# Nanobody variants against ribosomal protein bS6

The target is small ribosomal subunit protein bS6 from Alphaproteobacteria: MPYYESVFIARQDVSSSNVEELAGQFQQIVEEYGGRVTKTEHWGLRNLAYRIKKNRKGHYVMFNLDCPPEAVHELERNMRFNEDIIRYLTLRTETLDDNPSVMMERKERKDGRRGGGRGGRRRNE

The starting binder is a 115-residue nanobody (VHH): QLQLVESGGGLVQAGGSMRLSCAASRNALLVWAGWHRQAPGKQRELVAKIIIESTTYADSVKGRFTISRDNTKNTVYLQMNSLKVEDTAVYYCAALSIDTKRTYWGQGTQVTVSS

Structure prediction before any mutation:
């Protein structure tokens, strides 16, 4: 199954516990569509580069996903219509050595190969 | 338009250190950022990426290179230590804007490591 990196930014005046609930709801959506969230990172309330929808800060959350494309489509649909979400984006990744290049939201994407790897593992070489 | 400008490249002796900088020309929400390099006759390869604060490195540079960012300056850095002749390449900064959903590339900066 493809891997994805997904980020959302929630508006500044939701509580941290509400952000955790949002992340849980999004995780449930991924799971309902046959995927799984392999990692969730809460980066907390952080400054935005500029004001978005009258927010100067936002709550940043990142997911690593192992899921079919349909799960990503439904996930992003739910983020799009949630008034607490001010920005979101999901990129397909193949391995830890993938880059932020254009894993474009084209009409059709090839499935990536499973990542080889040493991601998340530390070795000094 | 949004531009990424690399700086800090040049000539350095093997075993030395160098720091590259990549500055965005205006404020941007650059959630995904990274450094790639291309040596003569080789394909461009990812060296390091940062997603928010989560970092990932190519095996060939682990333990020697560190990617970091300063969001107040809209700048991403690559600290390169224990440089080898094999690190000689043009280094490109890349970033993805969550707003435009587009990837932006810098023009590249040459790093030359001499023995």
């Amino acid at each position: 199954m493809p891997y994805y990196e997904s980020v959302f930014i929630a508006r500044q005046d939701v509580s941290s516990s509400n952000v955790e609930e949002l992340a849980g709801q999004f995780q449930q959506i991924v799971e309902e569509y046959g995927g799984r969230v392999t990692k969730t990172e809460h980066w907390g309330l952080r400054n935005l580069a500029y004001r978005i929808k009258k927010n100067r800060k936002g709550h940043y959350v990142m997911f690593n996903l192992d899921c079919p494309p349909e799960a990503v489509h439904e996930l992003e649909r739910n983020m799009r219509f949630n008034e607490d979400i001010i920005r979101y984006l999901t990129l397909r990744t193949e391995t830890l050595d993938d880059n932020p290049s254009v894993m474009m939201e084209r009409k059709e994407r090839k499935d990536g190969r499973r990542g080889g790897g040493r991601g998340g593992r530390r070795r000094n070489e | 338009q949004l531009q990424l400008v690399e700086s800090g490249g040049g000539l350095v002796q093997a075993g030395g250190s160098m720091r590259l900088s990549c500055a965005a020309s205006r404020n941007a929400l650059l959630v995904w950022a990274g450094w790639h390099r291309q040596a003569p006759g080789k394909q461009r390869e990812l060296v390091a990426k940062i997603i928010i604060e989560s970092t990932t490195y190519a095996d060939s540079v682990k333990g020697r290179f560190t990617i970091s960012r300063d969001n107040t300056k809209n700048t991403v850095y690559l600290q390169m230590n224990s440089l080898k002749v094999e690190d000689t390449a043009v280094y490109y900064c890349a970033a993805l804007s969550i707003d435009t959903k587009r990837t932006y590339w810098g023009q590249g900066t040459q790093v030359t490591v001499s023995s």

The site lies across the target's β-strands, where hydrophobic V7, W43, M62, L89 and L91 sit alongside Y60 and charged E5, R46 and R87. A neighboring target loop supplies L48, A49, Y50 and I52. All three nanobody CDRs touch the site. Numbering is sequential along each chain and follows no antibody scheme.

All structures and outcomes are computed rather than measured, with each effect on binding judged from how a structure prediction model scores the interface. Every trial mutates the running best, initially the starting binder, and is compared with it.

## 1. Binder positions 27, 28 and 32

What happens when CDR1 takes N27→F, A28→L and W32→Y?

Predicted affinity decreases sharply, and the mutations are dropped. Beforehand, binder N27 hydrogen-bonds to the backbone of target A49, while binder A28 only grazes that loop. Binder W32 hydrogen-bonds to target E5 and lies against V7, L89, L91 and P100. Phenylalanine cannot make asparagine's side-chain bond, and tyrosine covers less surface than tryptophan, but the variant has no reliable pose to show which change matters.

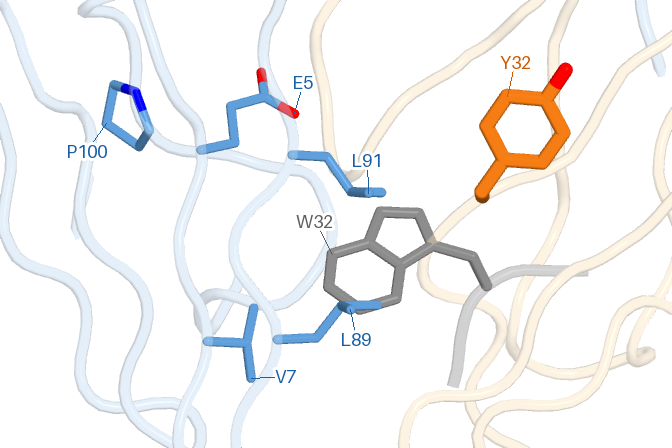
W32→Y is shown with the old side chain in gray, the new one in orange, and target E5, V7, L89, L91 and P100 in blue. In every panel, a dashed line is a polar contact in that particular model; the discussion ignores those that don't recur across predictions.

## 2. Binder positions 29, 33 and 51

How does the binder fare with L29→E and A33→S in CDR1, plus I51→V in CDR2?

It is superior by the score and becomes the running best. Binder L29 rests against target L48, A49, Y50 and I52. In a shifted pose, its replacement keeps the A49 contact and hydrogen-bonds to the target's A49 backbone and Y60. Binder V51 still touches target M62 but loses E5, and position 33 makes no lasting contact either way. The new hydrogen bonds may repay the lost packing, though no mutation is isolated.

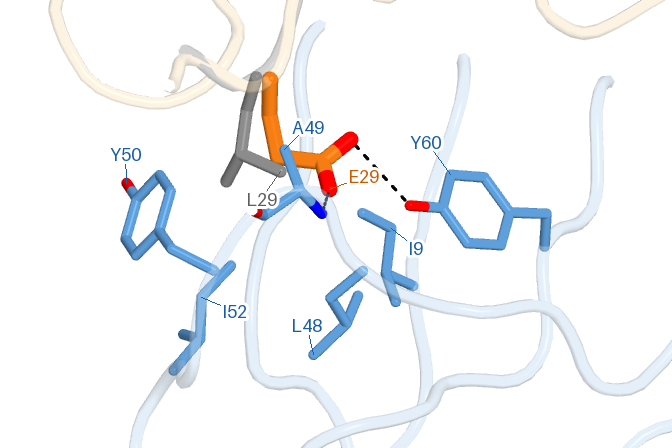
L29→E appears near target L48, A49, Y50 and Y60, with the old binder overlaid on the new pose.

## 3. Binder positions 51, 52 and 96

What follows from V51→P and I52→L in CDR2, with L96→Y in CDR3?

The variant is far inferior by the score and is set aside. In the running best, binder V51 touches target M62, binder I52 meets target V7, W43 and Y60, and binder L96 meets target L89 and L91. Proline could distort the backbone and tyrosine could crowd the hydrophobic patch, but these are guesses because the variant cannot be placed with confidence.

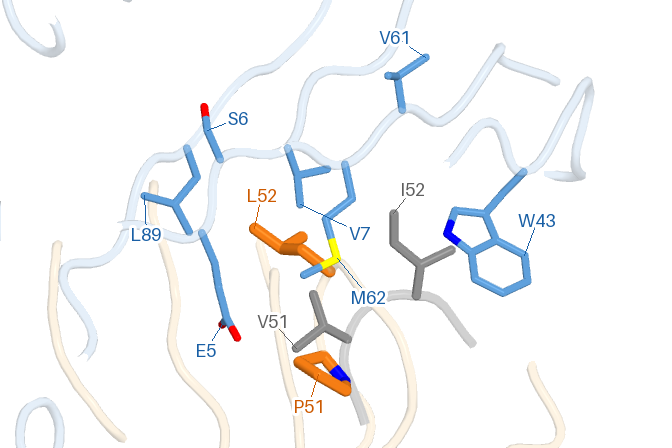
I52→L and V51→P are overlaid on the earlier pose near target V7, W43 and M62.

## 4. Binder positions 31, 96 and 101

What is the effect of V31→A in CDR1 together with L96→I and K101→V in CDR3?

There is a large decrease in predicted affinity, so the running best stands. The original side chains all touch the target's strands: position 31 at V7, position 96 at L89 and L91, and position 101 at L89. Shortening or reshaping them together might loosen that packing, although no dependable pose is available to confirm it.

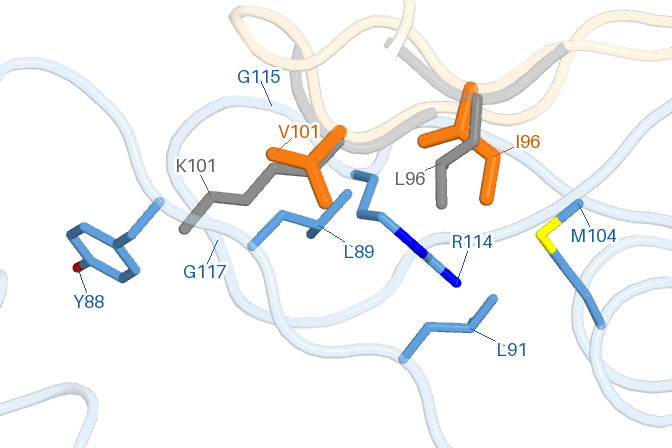
K101→V and L96→I are overlaid on the earlier pose near target Y88, L89 and L91.

## 5. Binder positions 96, 101 and 102

How does CDR3 respond to L96→S, K101→Y and R102→D?

Predicted affinity decreases steeply, and none is kept. Binder R102 lies against the like-charged target R113, so aspartate looks reasonable there. However, serine removes the hydrophobic side chain facing target L89 and L91, and tyrosine replaces the lysine on target L89. With no trustworthy pose, the effects cannot be separated.

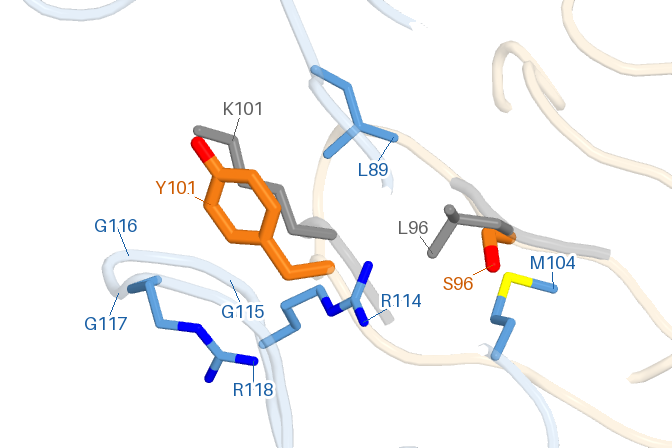
K101→Y and L96→S are overlaid on the earlier pose near target L89, M104 and R114.

## 6. Binder position 52

What does I52→V do on its own in CDR2?

Predicted affinity increases, making this the running best. Isoleucine contacts target V7, W43 and Y60, whereas valine contacts W43, R46 and Y60 in a different pose. Valine remains branched and hydrophobic with one carbon fewer, which may let this version of the binder settle better against the aromatic rings.

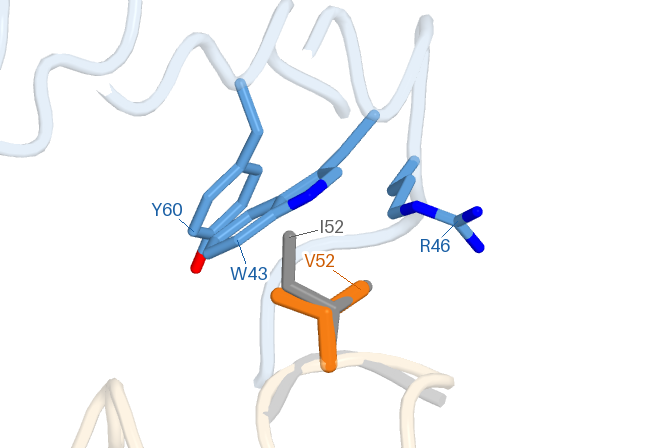
I52→V appears beside target W43, R46 and Y60, with the old binder overlaid on the new pose.

## 7. Binder positions 56, 57 and 99

What comes of T56→V and Y57→M in CDR2, with D99→E in CDR3?

The result is inferior by the score and is not carried forward. Binder position 56 loses its contact with target R106, while position 57 has no steady contact before or after. Binder E99 preserves aspartate's hydrogen bond to target Y50 and salt bridge to R87. The pose shifts, however, and binder N27 leaves target Y50. The lost contacts or the longer acid could be responsible.

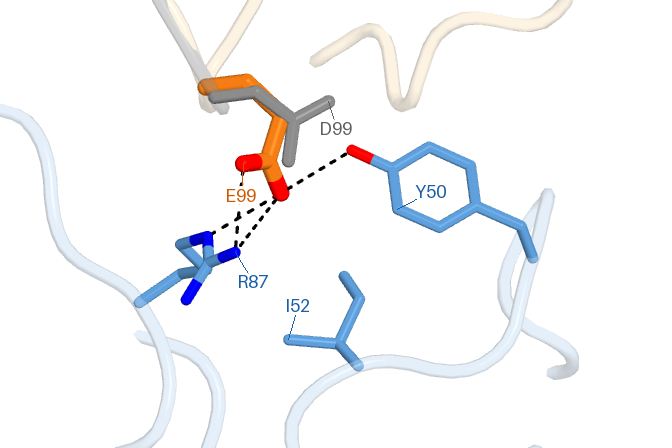
D99→E is shown with target Y50, I52 and R87.

## 8. Binder positions 29, 31 and 101

How do E29→V and V31→F in CDR1 combine with K101→F in CDR3?

They prove far inferior by the score and are discarded. Binder position 29 loses its hydrogen bonds to target A49 and Y60 and now lies against W43, Y60 and M103. Binder F31 presses on target V7, L89, T90 and L91, where valine made only glancing contact. Binder position 101 moves from target Y88 and L89 to R87. These contacts belong to a different pose, which apparently suits the site less well.

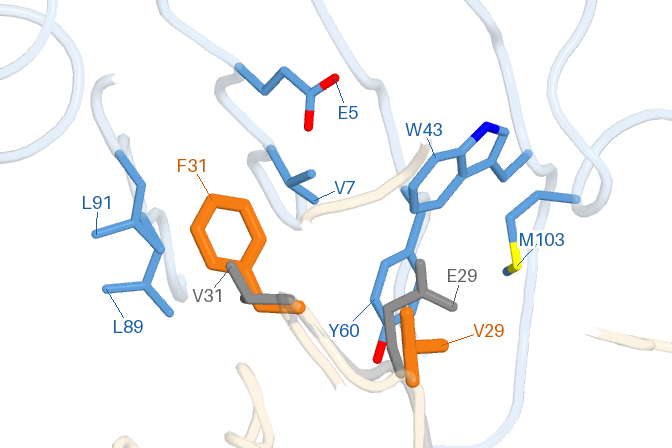
E29→V and V31→F appear near target V7, W43, Y60 and L89, with the old binder overlaid on the new pose.

## 9. Binder position 53

What happens with E53→Q in CDR2?

Predicted affinity decreases, so glutamate stays. Binder E53 forms a salt bridge with target R46. Glutamine touches target W43 and R46 but has no charge to pair with the arginine. The pose shifts and trades other contacts, including a gained salt bridge from binder K49 to target E5. The net loss suggests that the negative charge at position 53 is useful.

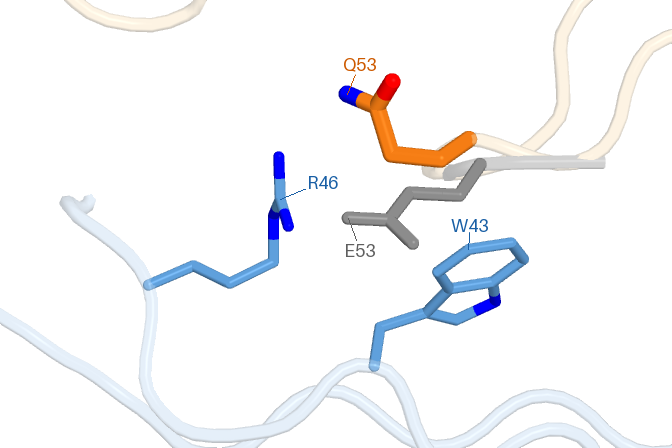
E53→Q appears beside target W43 and R46, with the old binder overlaid on the new pose.

## 10. Binder positions 51, 54 and 99

Where do V51→I and S54→N in CDR2, plus D99→F in CDR3, leave the design?

It ends up far inferior by the score, and the running best is unchanged. In a different pose, binder position 51 moves from target W43 to E5, and binder N54 gains hydrogen bonds to target K39, N64 and S101. Binder F99 spreads over target I9, R87 and the loop around Y50, but gives up aspartate's hydrogen bond and salt bridge. Those polar links may be worth more than the added packing, though the other mutations could contribute.

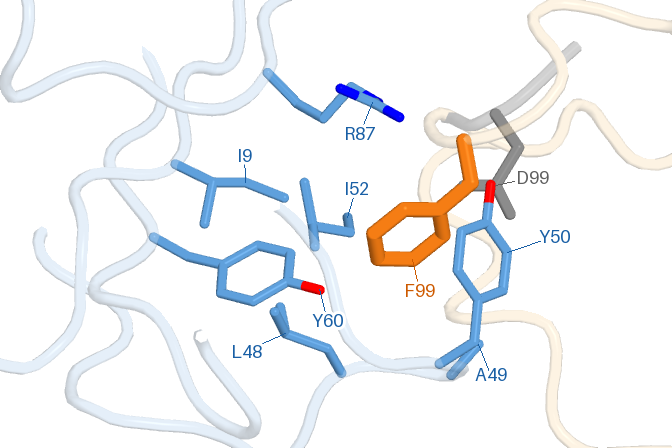
D99→F is shown among target I9, L48, Y50, I52 and R87.

## 11. Binder position 101

What does K101→F do alone in CDR3?

Predicted affinity decreases greatly, and lysine is retained. Binder K101 lies along target Y88 and L89, whereas the variant has no reliable pose. A flexible chain with a charged tip may fit where a rigid ring does not. This mutation could be enough to explain trial 8, so that result says little about its two CDR1 mutations.

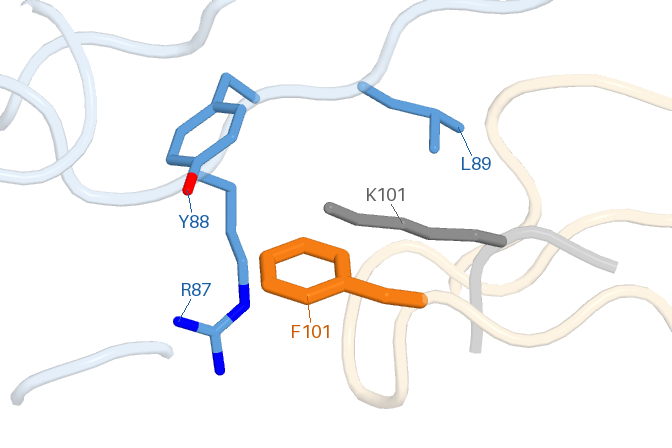
K101→F is shown with target R87, Y88 and L89.

## 12. Binder positions 31, 97 and 101

How does V31→K in CDR1 fare alongside S97→K and K101→I in CDR3?

By the score it is far inferior, and all three are dropped. Binder V31 only brushes target V7 and L89, and binder S97 has no stable contact. The new lysines may bring charge too near the hydrophobic strands, while the lysine on target Y88 and L89 is again removed. The pose is too uncertain to distinguish these explanations.

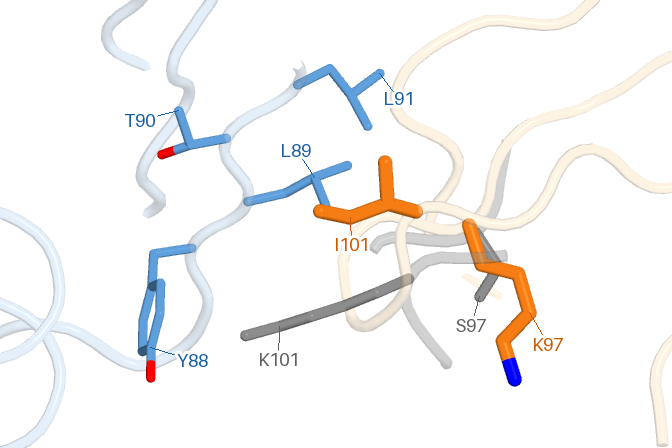
K101→I and S97→K are overlaid on the earlier pose near target Y88, L89, T90 and L91.

## 13. Binder position 96

What is the effect of L96→V in CDR3?

Predicted affinity increases, and the variant takes over as the running best. Like leucine, valine contacts target L89 and L91. As the pose shifts, binder W32 reaches target L91, binder K49 pairs with target E5, and binder E29 rests on target A49. Contacts from binder positions 27, 29 and 51 to target Y50, I52 and W43, respectively, are lost. The smaller side chain may let its neighbors seat better while keeping the patch hydrophobic.

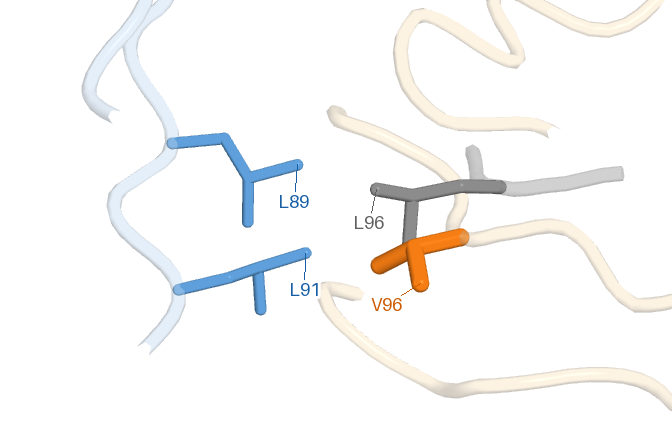
L96→V is shown against target L89 and L91.

## 14. Binder position 98

What follows from I98→T in CDR3?

Predicted affinity is essentially unchanged, and the running best keeps isoleucine. Threonine retains contacts with target R87 and L89 but loses I9 and Y88. Meanwhile, binder E29 reaches target I9, and binder K101 leaves target L89 to touch Y88 and hydrogen-bond to its backbone. These adjustments may compensate for the smaller, more polar side chain.

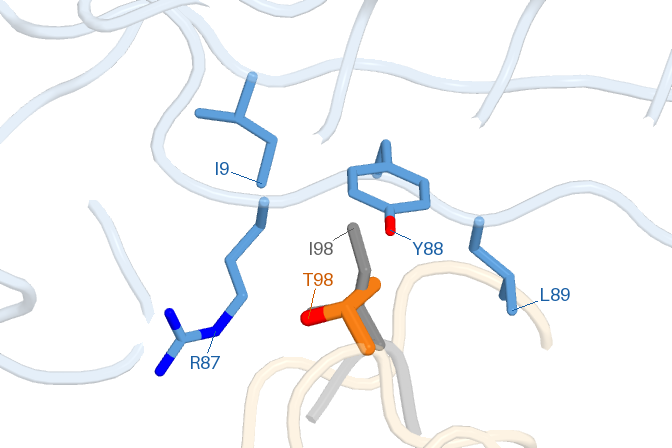
I98→T is shown with target I9, R87, Y88 and L89.

## 15. Binder positions 29, 31 and 52

What results from E29→M and V31→P in CDR1, with V52→I in CDR2?

The combination is superior by the score and becomes the running best. Binder M29 trades glutamate's hydrogen bonds for packing against target L48, A49, Y50 and I52, a plausible fit for a flexible hydrophobic chain. Binder P31 has no steady contact, where valine had little, and might stiffen CDR1. Binder I52 keeps target V7, W43 and Y60 and adds R46.

In the shifted pose, binder I98 gains target V7, while binder S54 and V96 lose target M62 and L89, respectively. No single mutation can take the credit. Given trial 6, isoleucine may suit this new context or may simply be carried by the other changes.

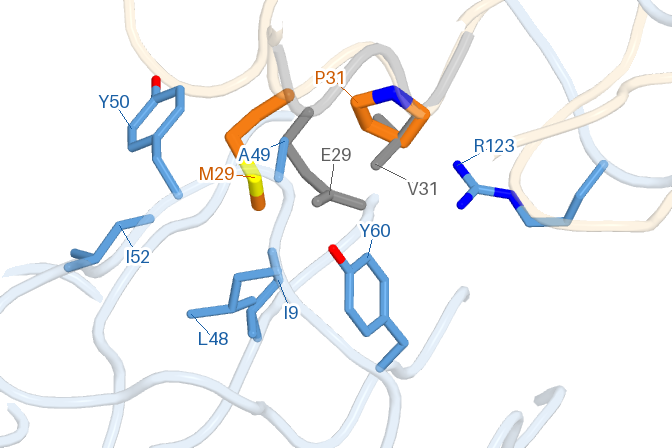
E29→M and V31→P appear near target L48, A49, Y50 and I52, with the old binder overlaid on the new pose.

## 16. Binder position 52

How does the binder respond to I52→G in CDR2?

Predicted affinity decreases, and isoleucine stays. Its side chain contacts target V7, W43, R46 and Y60, whereas glycine only skims target E41 and W43 in a different pose. Unlike valine, glycine removes the hydrophobic side chain entirely and frees the backbone, either of which could explain the loss.

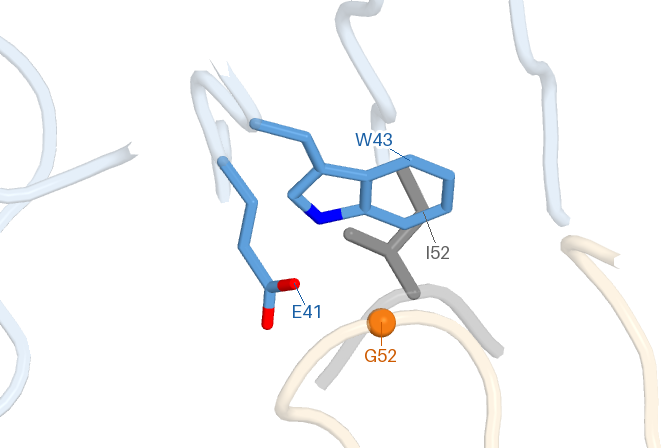
I52→G appears near target E41 and W43, with the old binder overlaid on the new pose.

## The overall best design

The best sequence comes from trial 15: QLQLVESGGGLVQAGGSMRLSCAASRNAMLPWSGWHRQAPGKQRELVAKIVIESTTYADSVKGRFTISRDNTKNTVYLQMNSLKVEDTAVYYCAAVSIDTKRTYWGQGTQVTVSS

It differs from the start by L29→M, V31→P, A33→S, I51→V and L96→V. It is far superior to the start by the score, and its interface is predicted with confidence.

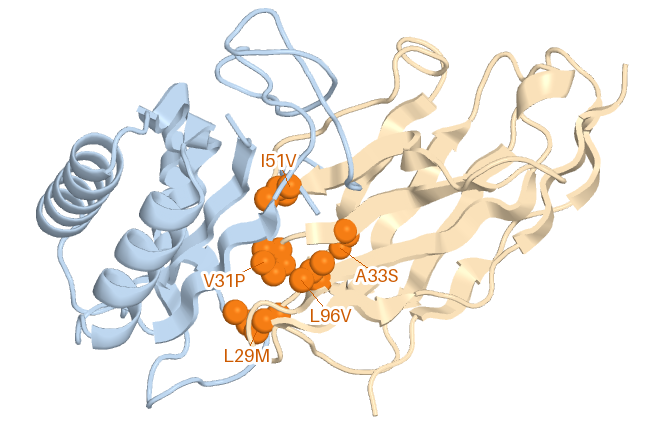
The final complex shows the target in pale blue and the binder in pale orange, with side chains that differ from the start as orange spheres.

## What this target wants from a binder

The predictions favor hydrophobic coverage of the target's strands. Binder W32 covers target V7, L89 and L91 and hydrogen-bonds to E5. Compact aliphatic side chains supply further packing: valine at binder position 51, valine or isoleucine at 52, and valine in preference to leucine at 96. Position 98 accepts isoleucine or threonine. At the target loop around Y50, the best design uses binder M29, although hydrogen-bonding glutamate also appears in an improved combination.

Around this core, the predictions favor complementary charges: binder K49 with target E5, binder E53 with target R46, and binder D99 with target R87, supported by a hydrogen bond to target Y50. They also favor keeping binder K101 beside target L89, since every variant replacing it is far inferior by the score.

The clearest things to avoid in the binder are phenylalanine at 101, glycine at 52 and neutral glutamine at 53, each of which lowers predicted affinity on its own. New aromatic residues at 27, 31, 96 or 99, and tyrosine at 32, also warrant caution, though that evidence comes only from combined mutations.